Side-chain swaps in a minibinder against a fungal DRBM domain

The target is a protein containing a DRBM (double-stranded RNA-binding motif) domain, from the fungal family Gelatoporiaceae. The sequence used may be just one domain of it.

Target sequence: MSTDDGVVALNNLLQQRNELHLLVWEDKPSGPRHDTIWTSRCRLQGEVIGEGQGGQKQKARNMAAKEAVKALTNLENH

The starting design, an 89-residue minibinder: DSDVEIFRFELDLTDDYDDDDEEGFTVSFAVPVPNGGPSREEILDAVYDAMARAAASIESREEAQALRASTPKQAERIADEIQRALRAQ

The predicted pose of the binder on its target:
């Protein structure tokens, strides 16, 4: 599923920019154990470039990564 | 082109003092390691630098301090893993 591969897209984009080593993920669970909501943030040199939530860490990261790719692609187009 | 090989590590950070079920967090960061057979000290320096950068990027002061406090022990373990991975190449 290409749209579910947001983290892969972000990694590829950052690798092309030689910035993959600057990427930091922070994932934090919240809520009760049987209904946990994960919030994931990806940061580039300390700047949050994407944030996402999901019932699974992977889904939260995927959403955050899609946001980050969109933000980075927007800057390149300008 | 690339003068480094990038390794990525994930750490789960929780308060380890009490047996309380306190919420933790996960940090994922990259360690760029020089190509060309780096010494253990070069690897360890790269790990320390990467962990310091990760800590500086964390919004929560308490979480950043937890990562910094764990760094000496975790950096030795991560350096061992990198050495093992490089030796297997």
């Amino acid at each position: 599923m290409s749209t579910d591969d947001g983290v892969v897209a972000l990694n590829n984009l950052l690798q092309q920019r030689n910035e993959l080593h600057l990427l930091v993920w922070e994932d934090k669970p919240s809520g009760p154990r049987h209904d946990t909501i994960w919030t994931s943030r990806c940061r580039l040199q300390g700047e949050v470039i994407g944030e996402g939530q999901g019932g699974q860490k992977q889904k939260a990261r995927n959403m955050a990564a899609k946001e980050a790719v969109k933000a980075l692609t927007n800057l390149e187009n300008h | 082109d690339s003068d480094v090989e990038i390794f990525r590590f994930e750490l789960d950070l929780t308060d380890d003092y009490d047996d309380d079920d306190e919420e933790g967090f996960t940090v994922s960061f990259a360690v760029p390691v020089p190509n060309g057979g780096p010494s253990r000290e070069e690897i360890l320096d790269a790990v320390y630098d990467a962990m310091a950068r990760a800590a500086a990027s964390i919004e929560s002061r308490e979480e950043a301090q937890a990562l910094r406090a764990s760094t000496p022990k975790q950096a030795e373990r991560i350096a061992d893993e990198i050495q093992r991975a490089l030796r297997a190449q």

The site centres on the target strand running from Leu23 to Pro29. Around it lie the target's Leu20, His21, Lys57 and Arg61 in helices, and Trp38 and Arg43 in another strand. Every structure and binding effect described here is computed, not measured. Each trial makes one swap in the incumbent, the best binder so far, and is judged against it.

1. Q: The binder's Ala30, in its second strand, rests against the target's His21. In what direction, if any, would A30S move predicted binding? A: Downward. Serine keeps the His21 contact, and the binder's Ser28 gains a hydrogen bond to the target's Arg61. The new hydroxyl finds no target partner, so it may bring a cost in shed water with no return.

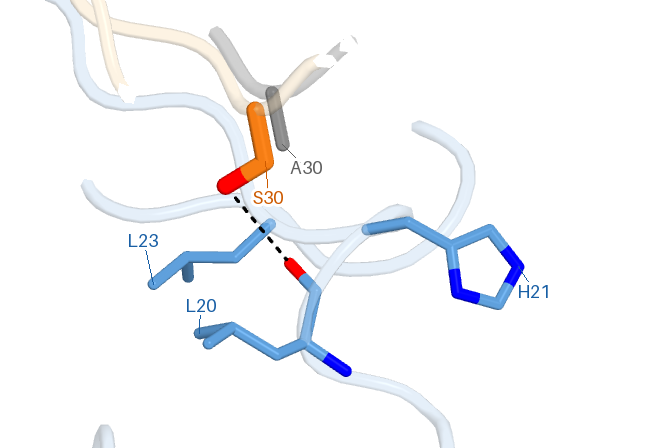
A30S near the target's Leu20, His21 and Leu23, with the old side chain in gray, the new one in orange and target residues in blue. These views use one predicted model apiece and draw its polar contacts as dashes; the description keeps to bonds found in a majority of the models.

2. Q: The binder's Glu10, in the first strand, forms salt bridges with the target's Lys57 and Arg61, though it also lies near the like-charged Asp27. What would you expect from E10Y? A: Expect much weaker binding. The variant has no reliable modelled placement on the target. A neutral ring cannot replace a carboxylate paired with two positive charges, which probably accounts for the loss.

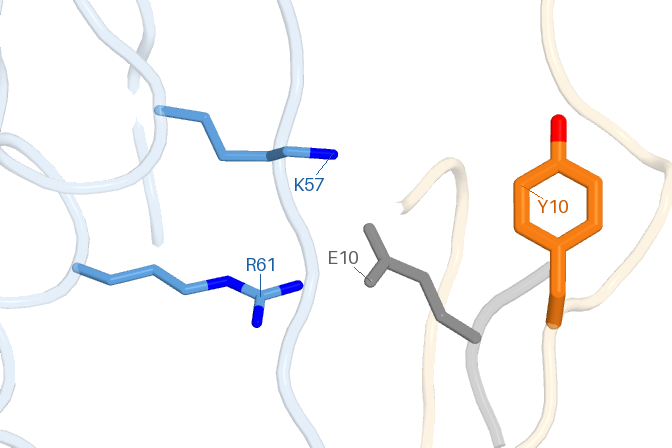
E10Y, overlaid on the incumbent's pose, with the target's Lys57 and Arg61.

3. Q: The binder's Ser28, in the second strand, makes a backbone-to-backbone hydrogen bond with the target's Trp25 and packs against it. State whether S28Y is favourable or unfavourable for predicted binding. A: Unfavourable. How this variant would dock is uncertain, so its contacts cannot be read. Plausibly, tyrosine is too bulky for a spot where two backbones must meet.

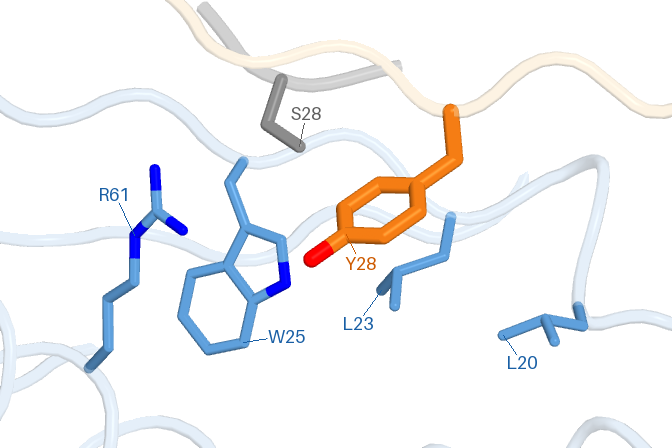
S28Y, overlaid on the incumbent's pose, with the target's Leu20, Leu23, Trp25 and Arg61.

4. Q: The binder's Glu59, in a loop, forms a salt bridge with the target's Arg43. Does E59Y undermine what the incumbent already does well? A: Yes, predicted binding weakens. Tyrosine lies against Arg43, and the binder's Phe25 gains contact with the target's Lys28. Packing alone seems a poor substitute for a polar bond to this arginine.

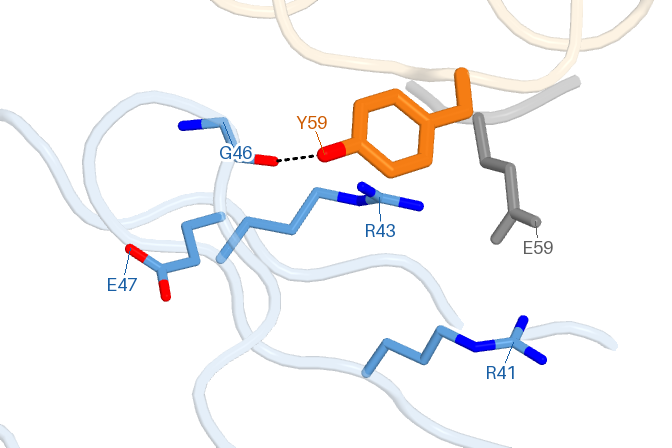
E59Y with the target's Arg41, Arg43, Gly46 and Glu47.

5. Q: The binder's Phe29, in the second strand, only grazes the target's Leu23 and Val24. Could you help me understand how F29L affects recognition of the target? A: Predicted recognition suffers. Leucine still brushes Leu23, and so small a change at the interface explains little. The ring may instead support the binder's own fold, holding this strand in position.

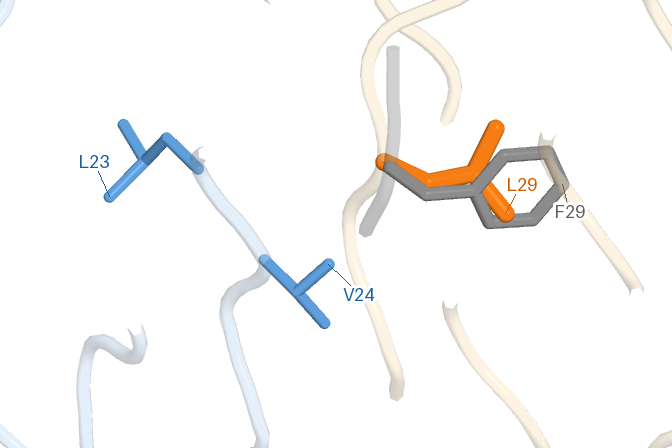
F29L with the target's Leu23 and Val24.

6. Q: I only have budget for variants predicted to improve binding. Does A30N, replacing the binder alanine that rests on the target's His21, qualify? A: It qualifies; predicted binding goes up, and A30N joins the incumbent. Asparagine keeps the His21 contact, packs against the target's Leu20 and hydrogen-bonds to that residue's backbone. Its amide apparently reaches a partner that the shorter serine could not.

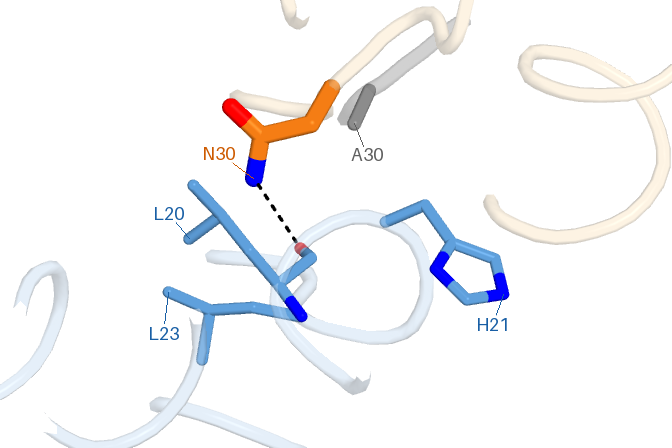
A30N with the target's Leu20, His21 and Leu23.

7. Q: In the incumbent, Ser28 pairs backbones with the target's Trp25, packs against it and hydrogen-bonds to the target's Arg61. In what direction, if any, would S28G move predicted binding? A: Upward, so the swap is carried forward. Glycine keeps only the backbone bond, and the binder's Glu10 no longer sits close to the target's Asp27. Removing the side chain may let the strands settle together and ease that repulsion, which fits tyrosine's poor showing here.

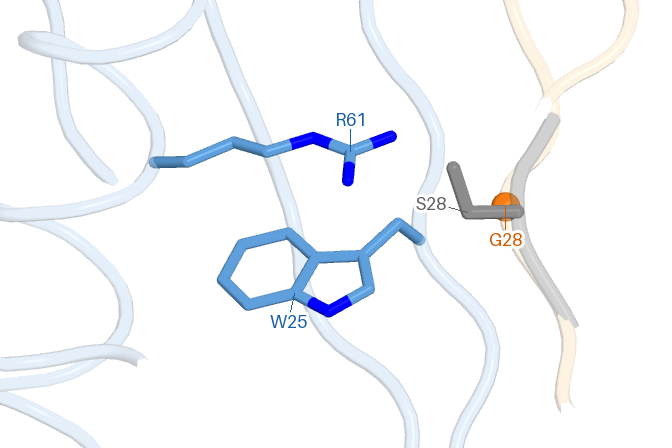
S28G with the target's Trp25 and Arg61.

8. Q: The binder's Ile6, in the first strand, now leans on the target's Leu20. What would you expect from I6F? A: Expect roughly unchanged binding; Ile6 stays. Phenylalanine spreads over the target's Gln15, Leu20 and His21. The binder's Arg53 gains contact with the target's His21, and its Ser57 with the target's Val24 and Gly46 backbone. However, the binder's Asn30 loses its hydrogen bond to Leu20, so gains and loss may cancel.

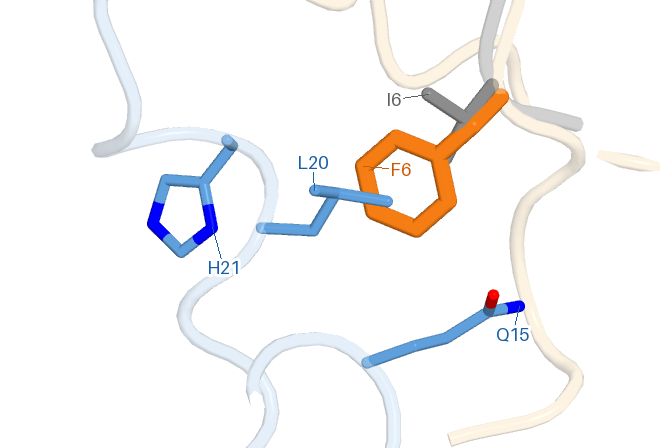
I6F with the target's Gln15, Leu20 and His21.

9. Q: The binder's Thr26, in the second strand, pairs backbones with the target's Asp27, packs against it and hydrogen-bonds to the target's Lys57. State whether T26V is favourable or unfavourable for predicted binding. A: Favourable, and the incumbent takes it up. Valine loses the Lys57 bond but keeps both Asp27 contacts and reaches the target's Trp38, while the binder's Thr14 meets the target's Pro29. Trading a hydroxyl for a methyl preserves the branched shape that suits strands and probably gives the tryptophan a better nonpolar neighbour.

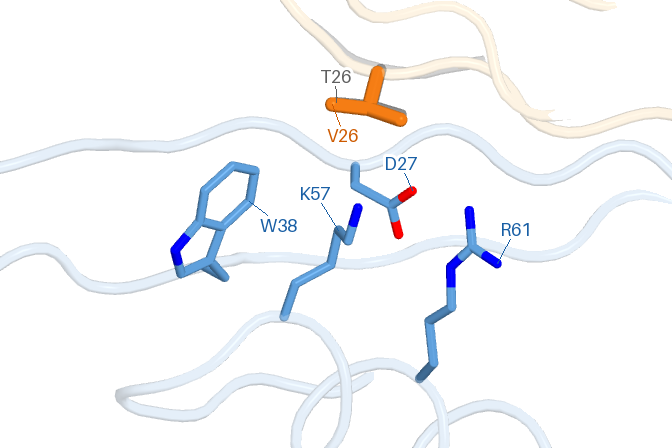
T26V with the target's Asp27, Trp38, Lys57 and Arg61.

10. Q: The binder's Glu63, in the second helix, forms a salt bridge with the target's Lys28 but lies near the target's like-charged Glu26. Does E63L undermine what the incumbent does well? A: Yes, predicted binding falls. Leucine makes no lasting contact with the target. The binder's Phe25 picks up Lys28, while its Thr14 and Val26 lose the target's Pro29 and Trp38, respectively. These losses may contribute, but they do not settle the cause.

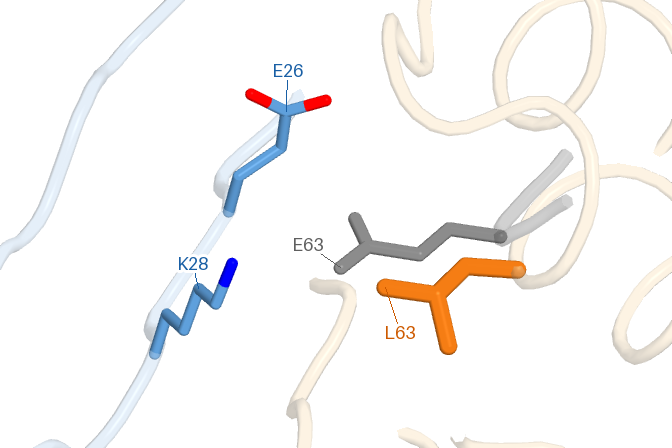
E63L with the target's Glu26 and Lys28.

11. Q: The binder's Glu59 still holds its salt bridge to the target's Arg43. What does E59S do to recognition of the target? A: Predicted recognition looks essentially the same, and the glutamate stays. Serine hydrogen-bonds to Arg43, and the binder's Glu10 adds packing against the target's Arg61. Taken with the tyrosine result, this suggests that a polar bond to Arg43 matters more than a full negative charge.

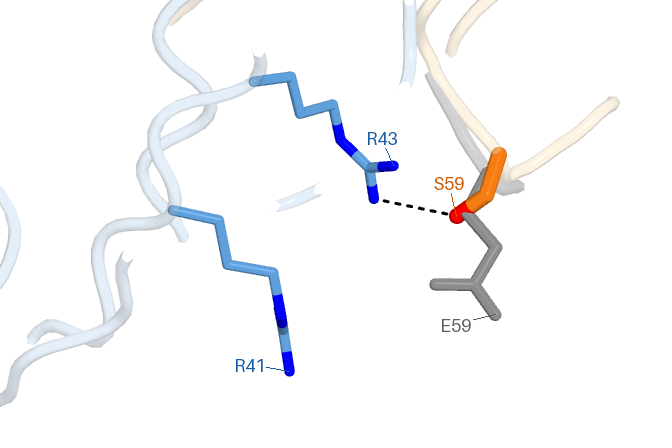
E59S with the target's Arg41 and Arg43.

12. Q: The binder's Pro32, in the second strand, sits against the target's His21. If I can only afford variants predicted to bind better, does P32I qualify? A: It doesn't; predicted binding goes down. Isoleucine keeps the His21 contact, and the binder's Ile6, Glu10 and Arg53 add packing on the target's Gln15, Arg61 and His21, respectively. These contacts do not explain the decline. Perhaps proline's rigid ring helps set the shape of the strand.

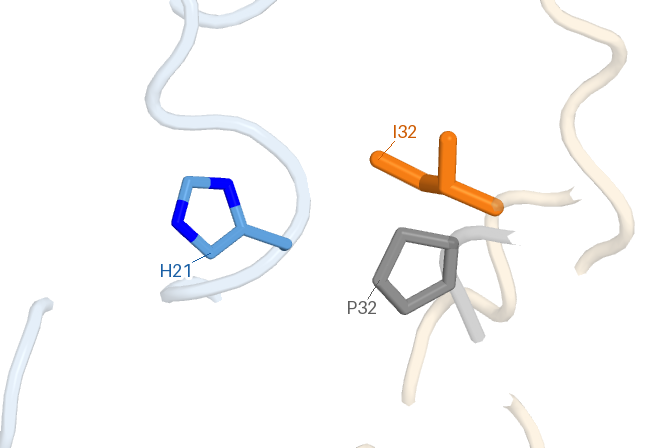
P32I with the target's His21.

13. Q: In the incumbent, Phe29 makes only glancing contact with the target's Leu23. In what direction, if any, would F29A move predicted binding? A: Sharply downward. No dependable bound arrangement emerges. Predicted binding drops with leucine and drops much further with alanine, suggesting that the bulk of Phe29 supports the binder from within. A residue can matter greatly while hardly meeting the target.

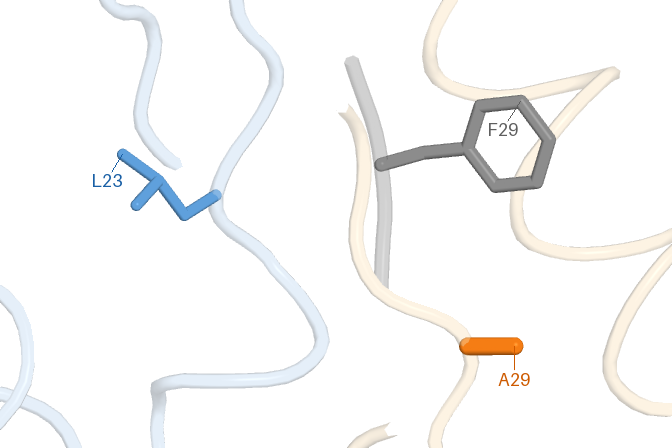
F29A, overlaid on the incumbent's pose, with the target's Leu23.

14. Q: The binder's Ile58, in a loop, just skims the target's Glu26. What would you expect from I58Y? A: Expect weaker binding, likely. Tyrosine packs against the target's Val24 and Glu26 and hydrogen-bonds to the backbone of its Trp25, but the binder's neighbouring Glu59 loses its salt bridge to the target's Arg43. Fitting in the ring may shift the loop at a cost the new contacts cannot repay.

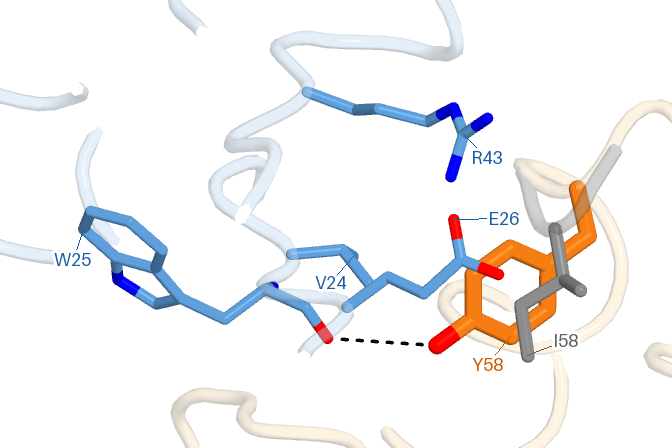
I58Y with the target's Val24, Trp25, Glu26 and Arg43.

15. Q: The binder's Asn30 packs against the target's Leu20 and hydrogen-bonds to its backbone. State whether N30L is favourable or unfavourable for predicted binding. A: Unfavourable. Leucine touches the target's Leu20 and Leu23, but its side chain cannot form a hydrogen bond. Since the two side chains are similar in size, asparagine's advantage probably lies in its amide.

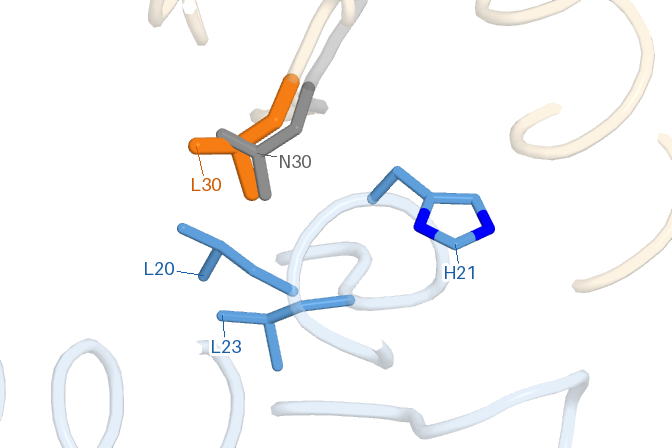
N30L with the target's Leu20, His21 and Leu23.

16. Q: The binder's Glu63 remains paired with the target's Lys28 and close to its Glu26. Does E63Y undermine what the incumbent does well? A: No, predicted binding keeps pace, though the incumbent stands. Tyrosine has no stable target contact, and the binder's Phe25 meets both Glu26 and Lys28. The binder's Thr14 and Val26 again lose the target's Pro29 and Trp38. The salt bridge thus looks dispensable, and the contacts do not clearly explain why tyrosine fares better than leucine.

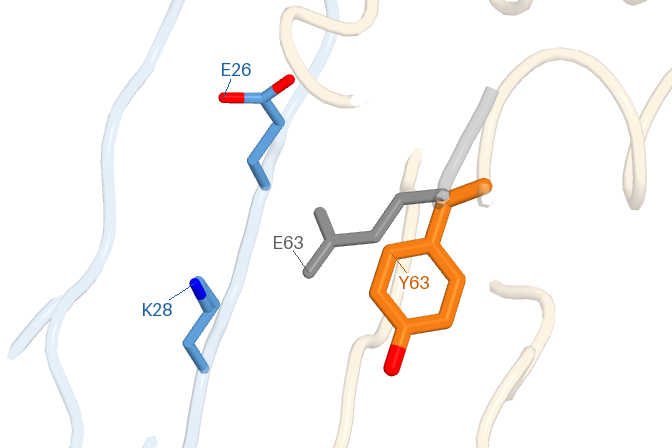
E63Y with the target's Glu26 and Lys28.

17. Q: The binder's Ala54, in the first helix, nestles against the target's Val24. Can you explain the effect of A54L on recognition? A: Predicted recognition suffers. Leucine touches the same Val24 and gains no other partner. The contacts reveal no cause, though a space that suits a methyl group may be cramped for leucine.

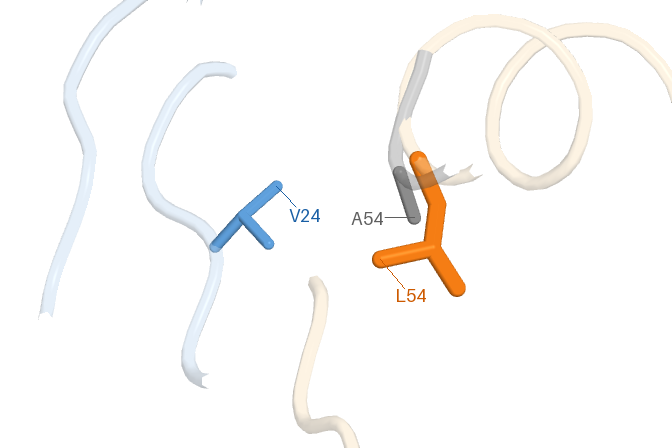
A54L with the target's Val24.

18. Q: The binder's Val26 pairs backbones with the target's Asp27 and packs against Asp27 and Trp38. My budget covers only predicted improvements; does V26K qualify? A: It doesn't; predicted binding goes far down. Lysine keeps the backbone bond and the Trp38 contact, but stops packing on Asp27 and forms no salt bridge with it. The binder's Thr14 loses the target's Pro29, while its Phe25 gains the target's Lys28. A positive charge near the target's Lys57 and Arg61 is probably repelled, and valine's compact shape is lost too.

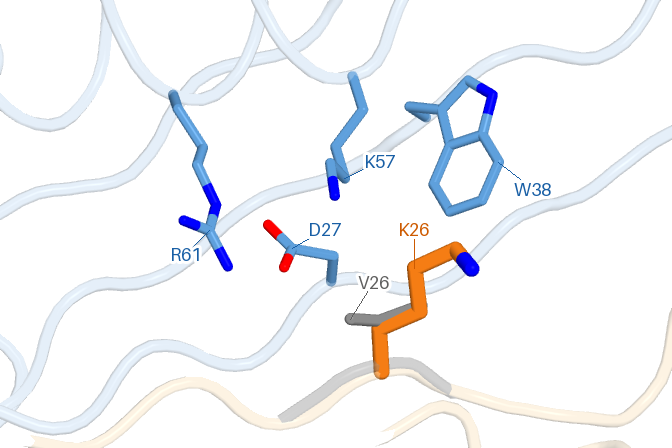
V26K with the target's Asp27, Trp38, Lys57 and Arg61.

The best design overall is T26V/S28G/A30N, predicted to bind far better than the start, with a confidently modelled interface.

Its sequence: DSDVEIFRFELDLTDDYDDDDEEGFVVGFNVPVPNGGPSREEILDAVYDAMARAAASIESREEAQALRASTPKQAERIADEIQRALRAQ

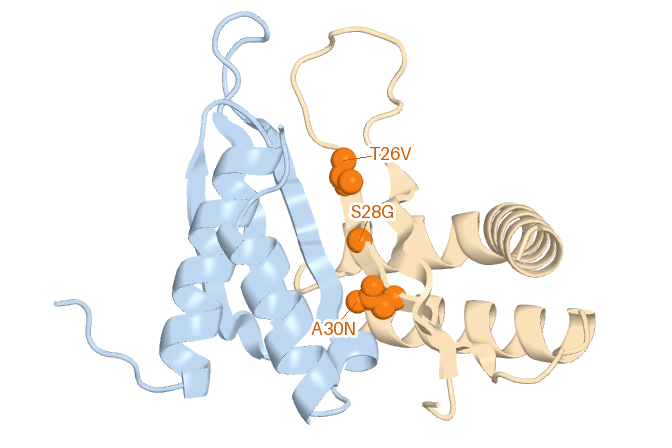
The final complex, with the target in pale blue, the binder in pale orange and the side chains that differ from the start as orange spheres.

The predictions favour a binder whose second strand pairs backbones with the target's Trp25 and Asp27, and all three retained swaps lie on that strand. Binder position 26 does best with a compact, nonpolar valine against the target's Trp38, position 28 with glycine, and position 30 with an asparagine that reaches the backbone of the target's Leu20.

Around that strand, the predictions favour Glu10 opposite the target's Lys57 and Arg61, and a polar partner for the target's Arg43 at binder position 59, whether glutamate or serine. They also favour keeping the binder's Phe29 and Pro32, probably for their structural roles. Binder position 6 accepts isoleucine or phenylalanine, and position 63 glutamate or tyrosine.

They disfavour added bulk at binder positions 28, 54 and 58, tyrosine at 10 or 59, lysine at 26, leucine at 63, serine or leucine at 30, and smaller side chains at 29. Extra contacts alone are no guide to better predicted binding on this target.